Tuning a minibinder against a bacterial HTH-type transcriptional regulator

Target, the HTH-type transcriptional regulator or one domain of it: MAKDAKDAKSVKNNAAQLPQLLAEVEQQFVELWGDMSSWWGVSRTMAEIHGLLYISGEALSAEEIQKRLGISRGNVSMNIRTLVEWGLVRRVRKRGDRREYFQSVTDVWEMFTVLAAQRKRREIDPVLRTLEQCRERLSVEALGQAAEDTKTRQRLERIENLLTFLRLLEQLAEKFITSQRGLQAAVQRLAET

Starting minibinder: SEQEEADQAVADESNVRLAAYLFSPTGDDGDERRIRAAAWKDLLDYPAENEPALRRWLARVNQ

The two are predicted to dock like this:
């Protein structure tokens, strides 16, 4: 009797409180997504905006994002611009409404593909660019006859060896990231170990 | 062909290590840095040991 009444009350309370429950789940999801921002190398605010748009499932205006997250307009504007630029968020217009709305990409693997691509651009591409700059500074075009110095040629050879290898890695990463099924297969195999 | 299948298997194995790195944590916590460093080492070691197969694979898929 008391156990059965407790179970029935719990079920009724959840159903009667559905709007509040949905708001609490949204807040919990957005908080989680923000906590994970270091996994993607993005700001906490950018992750929260993306998480809100994802869990909402609807297009939201910048004003709605401001109100739900309690953040400034400048913060929303700056972060949403980046999210649109990366392809995680799309601009949407609703008929009869002049405001811009924003909607998240919904395919989880597409989202993770974009995040992996940004991770590669942030962490691999700058290494290649720096090494290419070092090579240029030791080139015949930069140094003329001084490029024939033995120490200069030795350092250039070591830089070129690194570039040859890291360009292989960069090409492998590019093919992997642009292969929609490759990401899923690799993650699945990784989970099996 | 047998060579193409073998090269594909090497590329698939390299992709597992690449996925492990690309989805490793980026934070400064000691545990996070250890996970990332291990994934980075694996990402470098496997292609270094299998470079000819990976270069053949790349040449083939770029056609």
């Amino acid at each position: 009797m008391a156990k059965d009444a407790k179970d029935a009350k719990s079920v009724k309370n959840n159903a009667a409180q559905l709007p509040q429950l949905l708001a609490e789940v949204e807040q919990q999801f957005v908080e989680l997504w923000g906590d994970m921002s270091s996994w993607w190398g993005v700001s906490r605010t950018m992750a929260e905006i993306h998480g809100l748009l994802y869990i909402s499932g609807e297009a939201l205006s910048a004003e709605e994002i401001q109100k739900r997250l309690g953040i400034s307009r400048g913060n929303v504007s700056m972060n949403i611009r980046t999210l649109v630029e990366w392809g995680l968020v799309r601009r949407v217009r609703k008929r009869g409404d002049r405001r811009e709305y924003f909607q998240s990409v919904t395919d989880v693997w597409e989202m993770f593909t974009v995040l992996a691509a940004q991770r590669k651009r942030r962490e691999i591409d700058p290494v290649l660019r720096t090494l290419e700059q070092c090579r240029e500074r030791l080139s015949v075009e930069a140094l003329g006859q001084a490029a024939e110095d033995t120490k200069t040629r030795q350092r250039l050879e070591r830089i070129e060896n690194l570039l040859t290898f890291l360009r292989l890695l960069e090409q492998l990463a590019e093919k992997f990231i642009t292969s929609q099924r490759g990401l899923q297969a690799a993650v699945q195999r990784l989970a099996e170990t | 062909s047998e060579q193409e299948e073998a090269d594909q298997a090497v590329a698939d194995e390299s992709n597992v290590r690449l996925a492990a790195y690309l989805f490793s944590p980026t934070g400064d916590d000691g545990d996070e840095r250890r996970i990332r460093a291990a994934a980075w080492k694996d990402l470098l070691d496997y292609p270094a040991e299998n470079e000819p197969a990976l270069r053949r694979w790349l040449a083939r898929v770029n056609q």

All structures and binding changes described here are computed predictions, not experimental observations.

What happens when the starting binder, our first incumbent, takes the swaps L22V, P25A, E32M and L44K?

Result: The mutant is a much poorer predicted binder, and the model cannot place it reliably. In the incumbent, L22 lies among target A116, R119, K120, F176 and I177, while P25 rests on target W39. Smaller side chains may leave gaps at both sites, though no swap is tested alone.

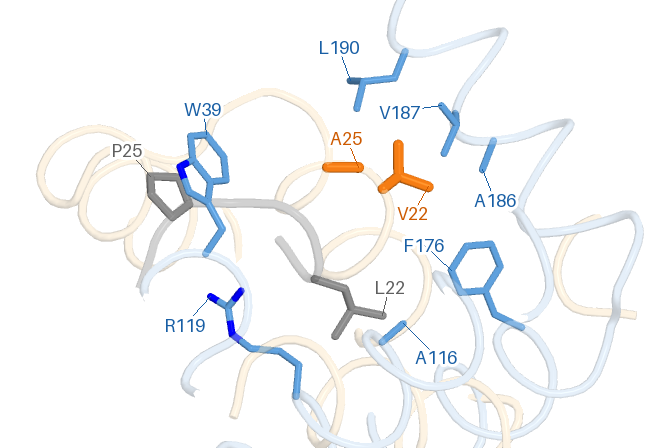
L22V and P25A are overlaid on the incumbent's pose near target W39, A116, R119 and F176, with old side chains gray, new ones orange and target residues blue. Throughout, dashed lines are the polar contacts of just the one model drawn; the description keeps to bonds found in a majority of the models.

How does the binder fare with T26A, A48Y, E51L and L54I?

Result: The predicted effect is strongly negative, with no dependable binding arrangement. The binder's loop residue T26 hydrogen-bonds to the backbone of target S38 through both its backbone and its hydroxyl, and alanine has no hydroxyl. Tyrosine at binder position 48 might also crowd target F165.

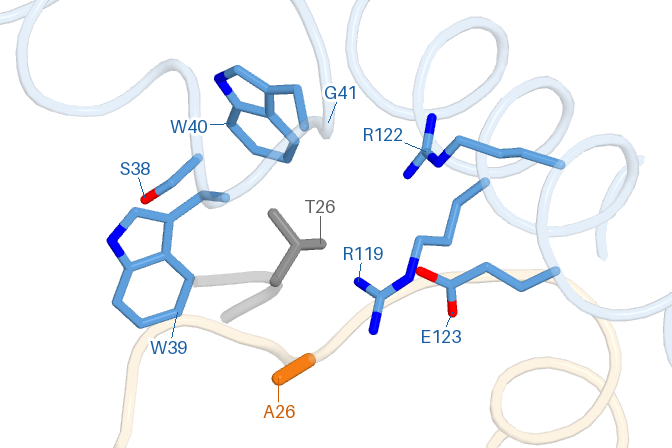
T26A is overlaid on the incumbent's pose beside target S38, W39 and R119.

What do Q3E, R17F and P47I do?

Result: The modelled interaction gets stronger, and this mutant becomes the incumbent. In the binder's second helix, P47 touches target F165 and L169, whereas I47 also reaches L168 and L172. A branched hydrocarbon suits this leucine-rich surface. Binder positions 3 and 17 make no lasting contact before or after, so P47I is the likeliest contributor, although the other swaps could act through the fold.

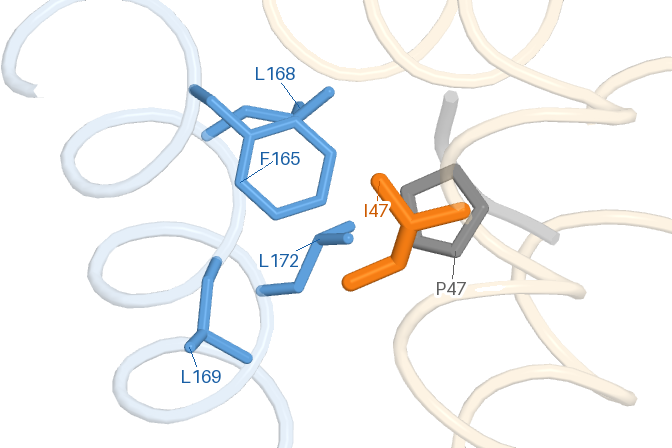
P47I is shown with target F165, L168, L169 and L172.

What follows from L18V, L22N, L44F and L58F?

Result: By the model, this mutant is far less likely to bind, and its position is unresolved. The incumbent's L18 covers target L172, A173 and F176, and valine has less reach. Asparagine puts a polar amide in the largely nonpolar pocket that holds the binder's L22. Either could hurt, as could the added bulk in the second helix.

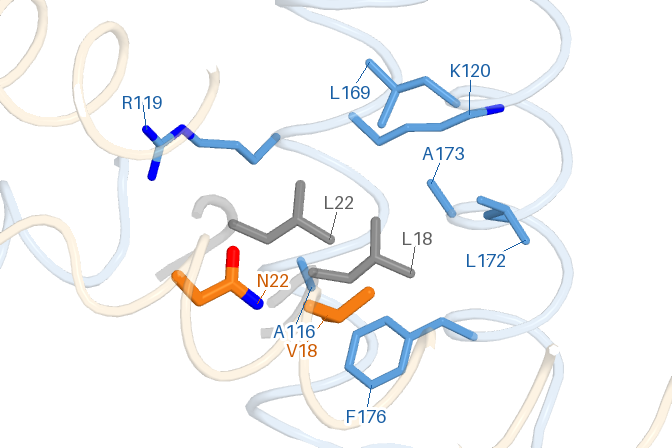
L18V and L22N are overlaid on the incumbent's pose near target A116, L172, A173 and F176.

How does the model judge S14R, L22R, G27S and W57Y?

Result: Predicted binding is much weaker, and no trustworthy complex emerges. Arginine at binder position 22 would bring a positive charge beside target R119 and K120, a plausible source of repulsion. W57Y also shrinks the ring that lies against target L172 and K175.

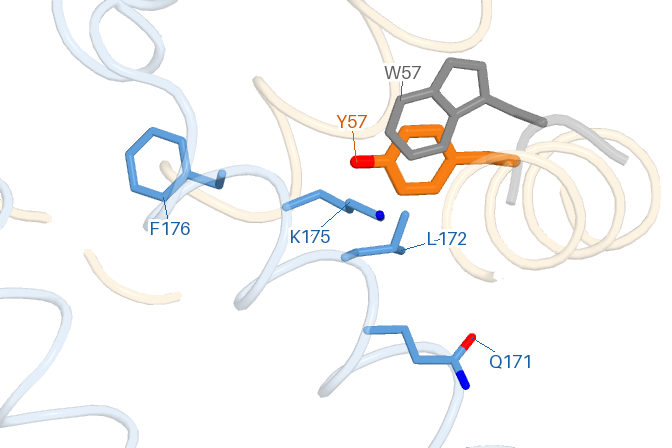
W57Y is overlaid on the incumbent's pose with target Q171, L172, K175 and F176.

What is the effect of E13Y, L18S, Y21F and L43I?

Result: The mutant is a poorer predicted binder. The binder gives up E13's salt bridge to target R189 and Y21's hydrogen bond to target E123, and S18 keeps only F176 of leucine's target partners. The binder shifts, putting F21 among target A116, R119, K120, I124, A173 and F176. That pocket can evidently house an aromatic ring, but the new contacts apparently do not repay the losses.

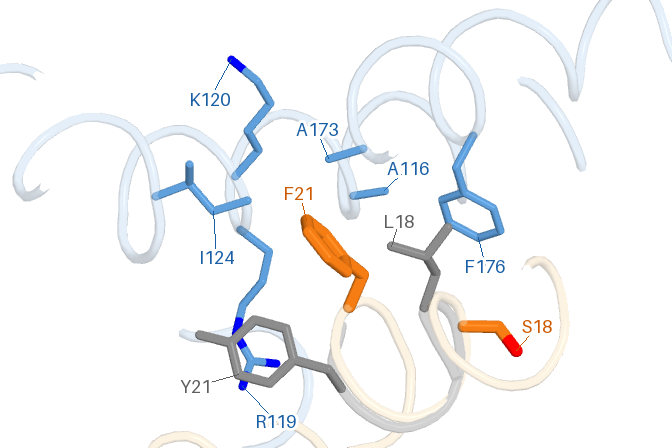
Y21F and L18S are shown near target A116, R119, I124 and F176, with the old binder overlaid on the new pose.

Where do F17R, D42N, I47L and R60Y lead?

Result: The predicted effect is sharply negative, and the model finds no convincing fit. Of these binder positions, only 47 has steady target contacts. Leucine is about as hydrophobic as isoleucine but branches differently, so shape may matter there. Losing F17 could also matter in ways the contacts do not reveal.

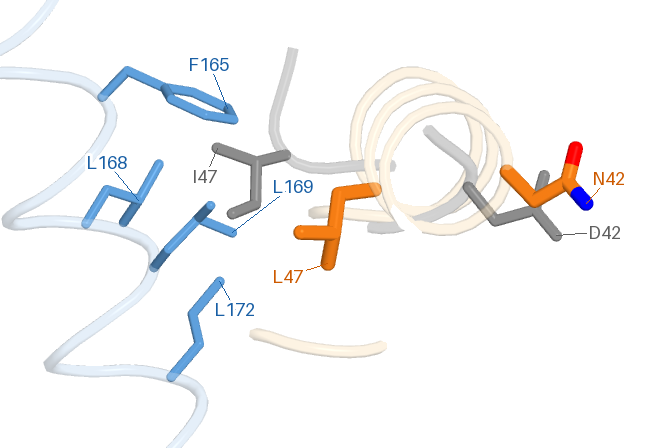
I47L and D42N are shown with target F165, L168, L169 and L172.

What comes of L18V, G27E, I35L and R55H?

Result: The modelled interaction gets much weaker, leaving the binder's placement uncertain. L18V again shortens a side chain that meets target F176. The incumbent's R55 lies along target L168 and hydrogen-bonds to the backbone of T164, a span histidine probably cannot cover.

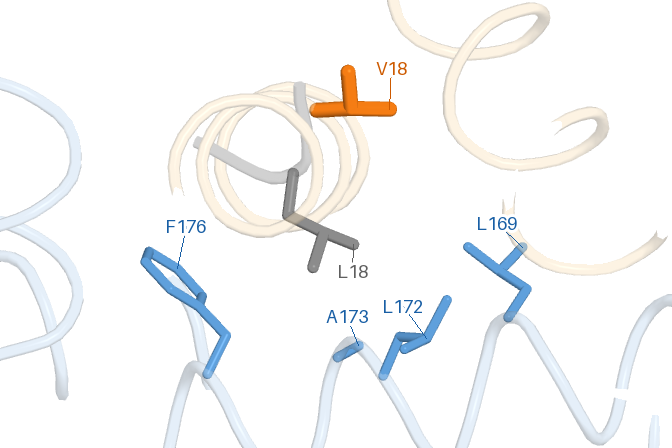
L18V is overlaid on the incumbent's pose with target L169, L172, A173 and F176.

How do S14V, L22F, R33E and D42S change things?

Result: This mutant is a better predicted binder and takes over as incumbent. F22 keeps leucine's contacts with target A116, R119, K120 and F176, along with the backbone hydrogen bond to R119, and adds target I124, A173 and I177. The larger ring seems to fill the pocket more completely. V14 also settles against target L172, which serine only grazed, so the credit may be shared. Binder positions 33 and 42 form no persistent target contacts.

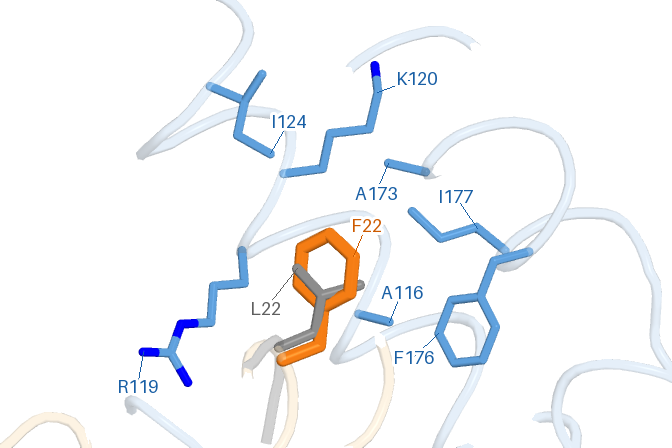
L22F is shown among target A116, R119, K120, I124, A173, F176 and I177.

What does the model make of A19V, T26L and N62T?

Result: The mutant is much less likely to bind, by the model, which cannot settle on a complex. The incumbent's A19 sits against target F176 and A186, where valine may be too bulky. T26L removes the hydroxyl that bonds to target S38, and N62T shortens the residue that hydrogen-bonds to target K175.

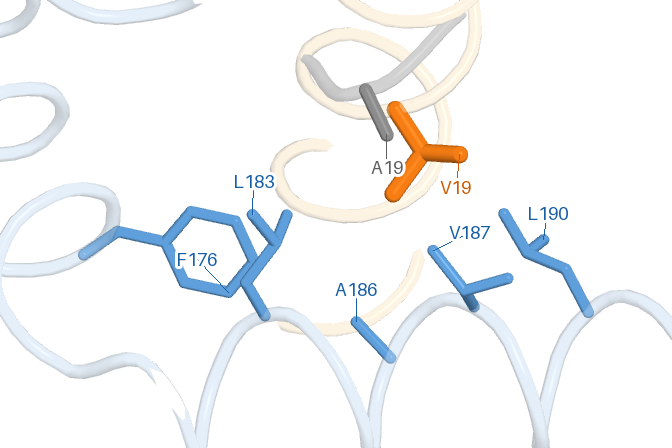
A19V is shown with target F176, L183, A186, V187 and L190.

What happens with D12S, L18M, E32Y and E51G?

Result: The predicted effect is negative. The binder's S12 gains hydrogen bonds to target R189, but E13's salt bridge to that residue disappears. Y32 trades a hydrogen bond to target S38 for contact with W39. G51 only skims target L168, and glycine tends to destabilize helices. M18 keeps all of leucine's partners, so the cost may lie with the other swaps.

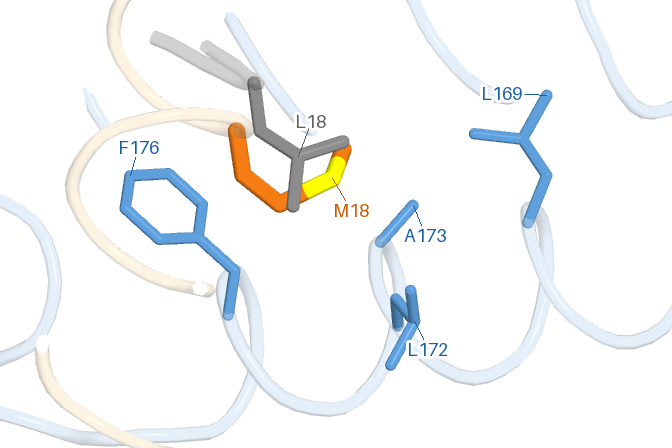
L18M is shown with target L169, L172, A173 and F176.

How does a mutant carrying N15R, F23W, E32D and L44I compare?

Result: It is a far poorer predicted binder, with no reliable docking position. The incumbent's F23 nestles against target F112, A116 and V187, where tryptophan may not fit. The shorter D32 may miss target S38, and the other swaps alter residues touching target F176 and F165, so the cause stays open.

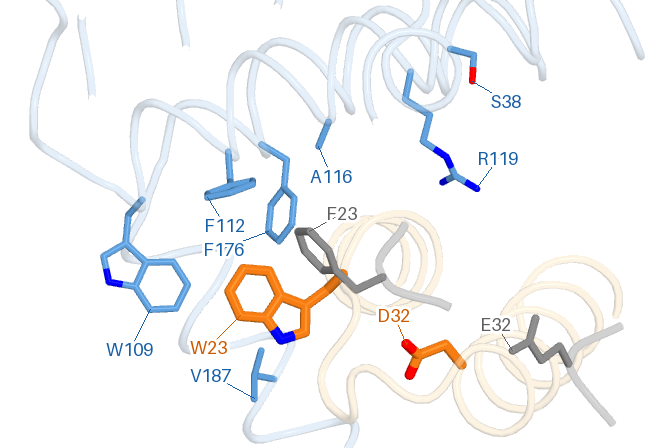
F23W and E32D are shown near target S38, F112, A116 and V187.

What is the outcome of D12M, F22Y and L44F?

Result: The modelled interaction weakens greatly. The binder's Y22 keeps its backbone hydrogen bond and still meets target A116, F176 and I177, but no longer presses against R119, K120, I124 or A173. A hydroxyl is costly to bury without a partner, which may explain the looser fit. M12 makes no lasting contact, and F44 adds target L169 without rescuing the mutant.

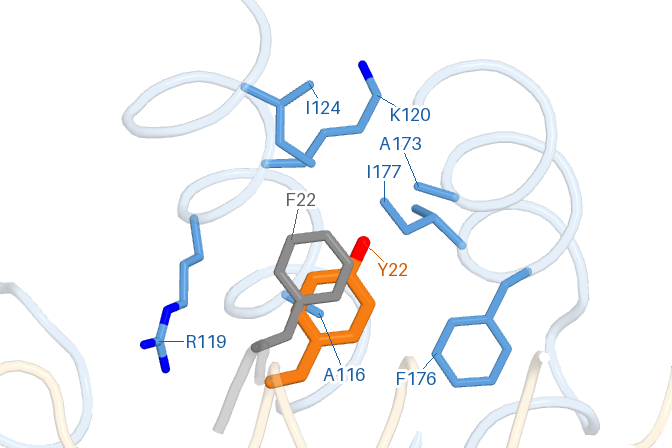
F22Y is shown among target A116, R119, K120, I124, A173, F176 and I177.

What do F22L, I47P and R55V bring?

Result: Binding becomes far less likely in the model, and no arrangement is credible. Two swaps restore starting residues that covered less of the target, which fits the idea that F22 and I47 matter. Yet valine also cannot make R55's side-chain hydrogen bond to target T164, so the reversions are not isolated.

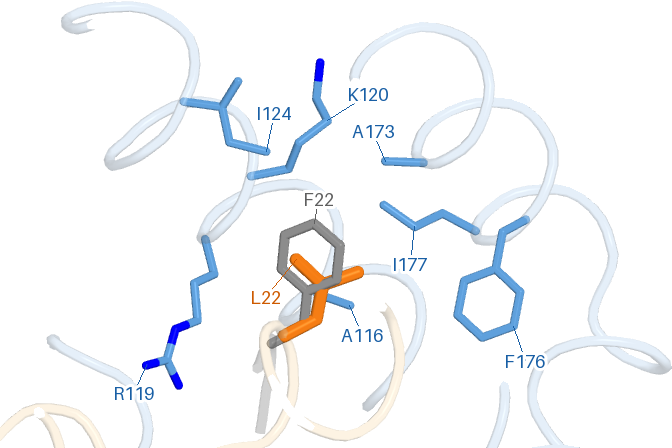
F22L is shown with target A116, R119, K120, I124, A173, F176 and I177.

How do A20L, E32K, R36M and R55Q play out?

Result: The predicted effect is heavily negative. The binder's L20 loses alanine's contact with target L190, and K32 loses the hydrogen bond to target S38. Q55 no longer bonds to target T164 and merely brushes L168. M36 removes a positive charge near target R119, but any relief seems outweighed.

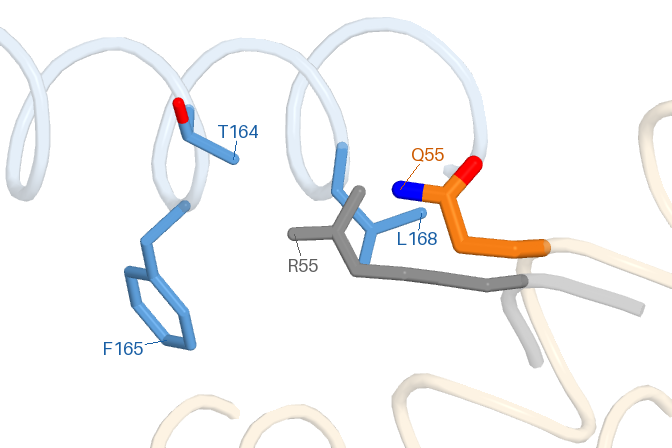
R55Q is shown with target T164, F165 and L168.

The best design overall is the incumbent carrying Q3E, R17F and P47I together with S14V, L22F, R33E and D42S. It is a much better predicted binder than the start, and the model is confident of its interface.

Final minibinder: SEEEEADQAVADEVNVFLAAYFFSPTGDDGDEERIRAAAWKSLLDYIAENEPALRRWLARVNQ

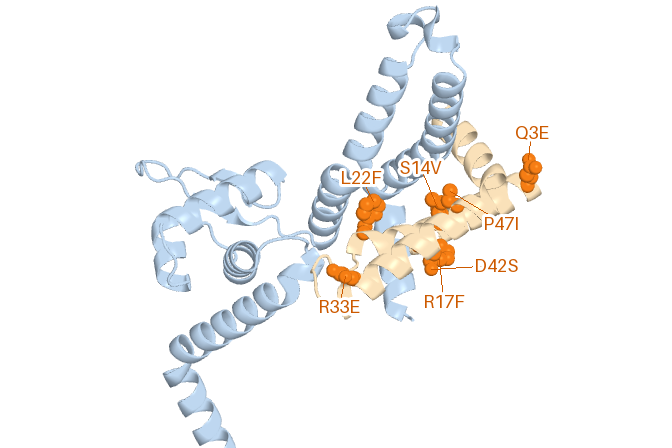
The whole final complex is shown with the target pale blue, the binder pale orange and side chains that differ from the start as orange spheres.

The predictions favor a binder that fills the target's nonpolar surfaces with well-matched shapes. On the first helix, that means phenylalanine at 22 in the pocket around target A116, I124 and F176, phenylalanine at 23 against target F112 and V187, leucine at 18, valine at 14, and small alanines at 19 and 20. On the second helix, isoleucine at 47, leucines at 54 and 58, and tryptophan at 57 cover the target's stretch from F165 to K175.

The favored designs also keep their polar links: binder E13 to target R189, Y21 to E123, S24 to R119, T26 and E32 to S38, R55 to T164, and N62 to K175. The predictions argue against small, polar or charged side chains at binder position 22, even tyrosine, and against shortening 18, enlarging 19, 20 or 23, or replacing T26 or R55. Because every mutant combines several swaps, these position-by-position preferences remain inferences.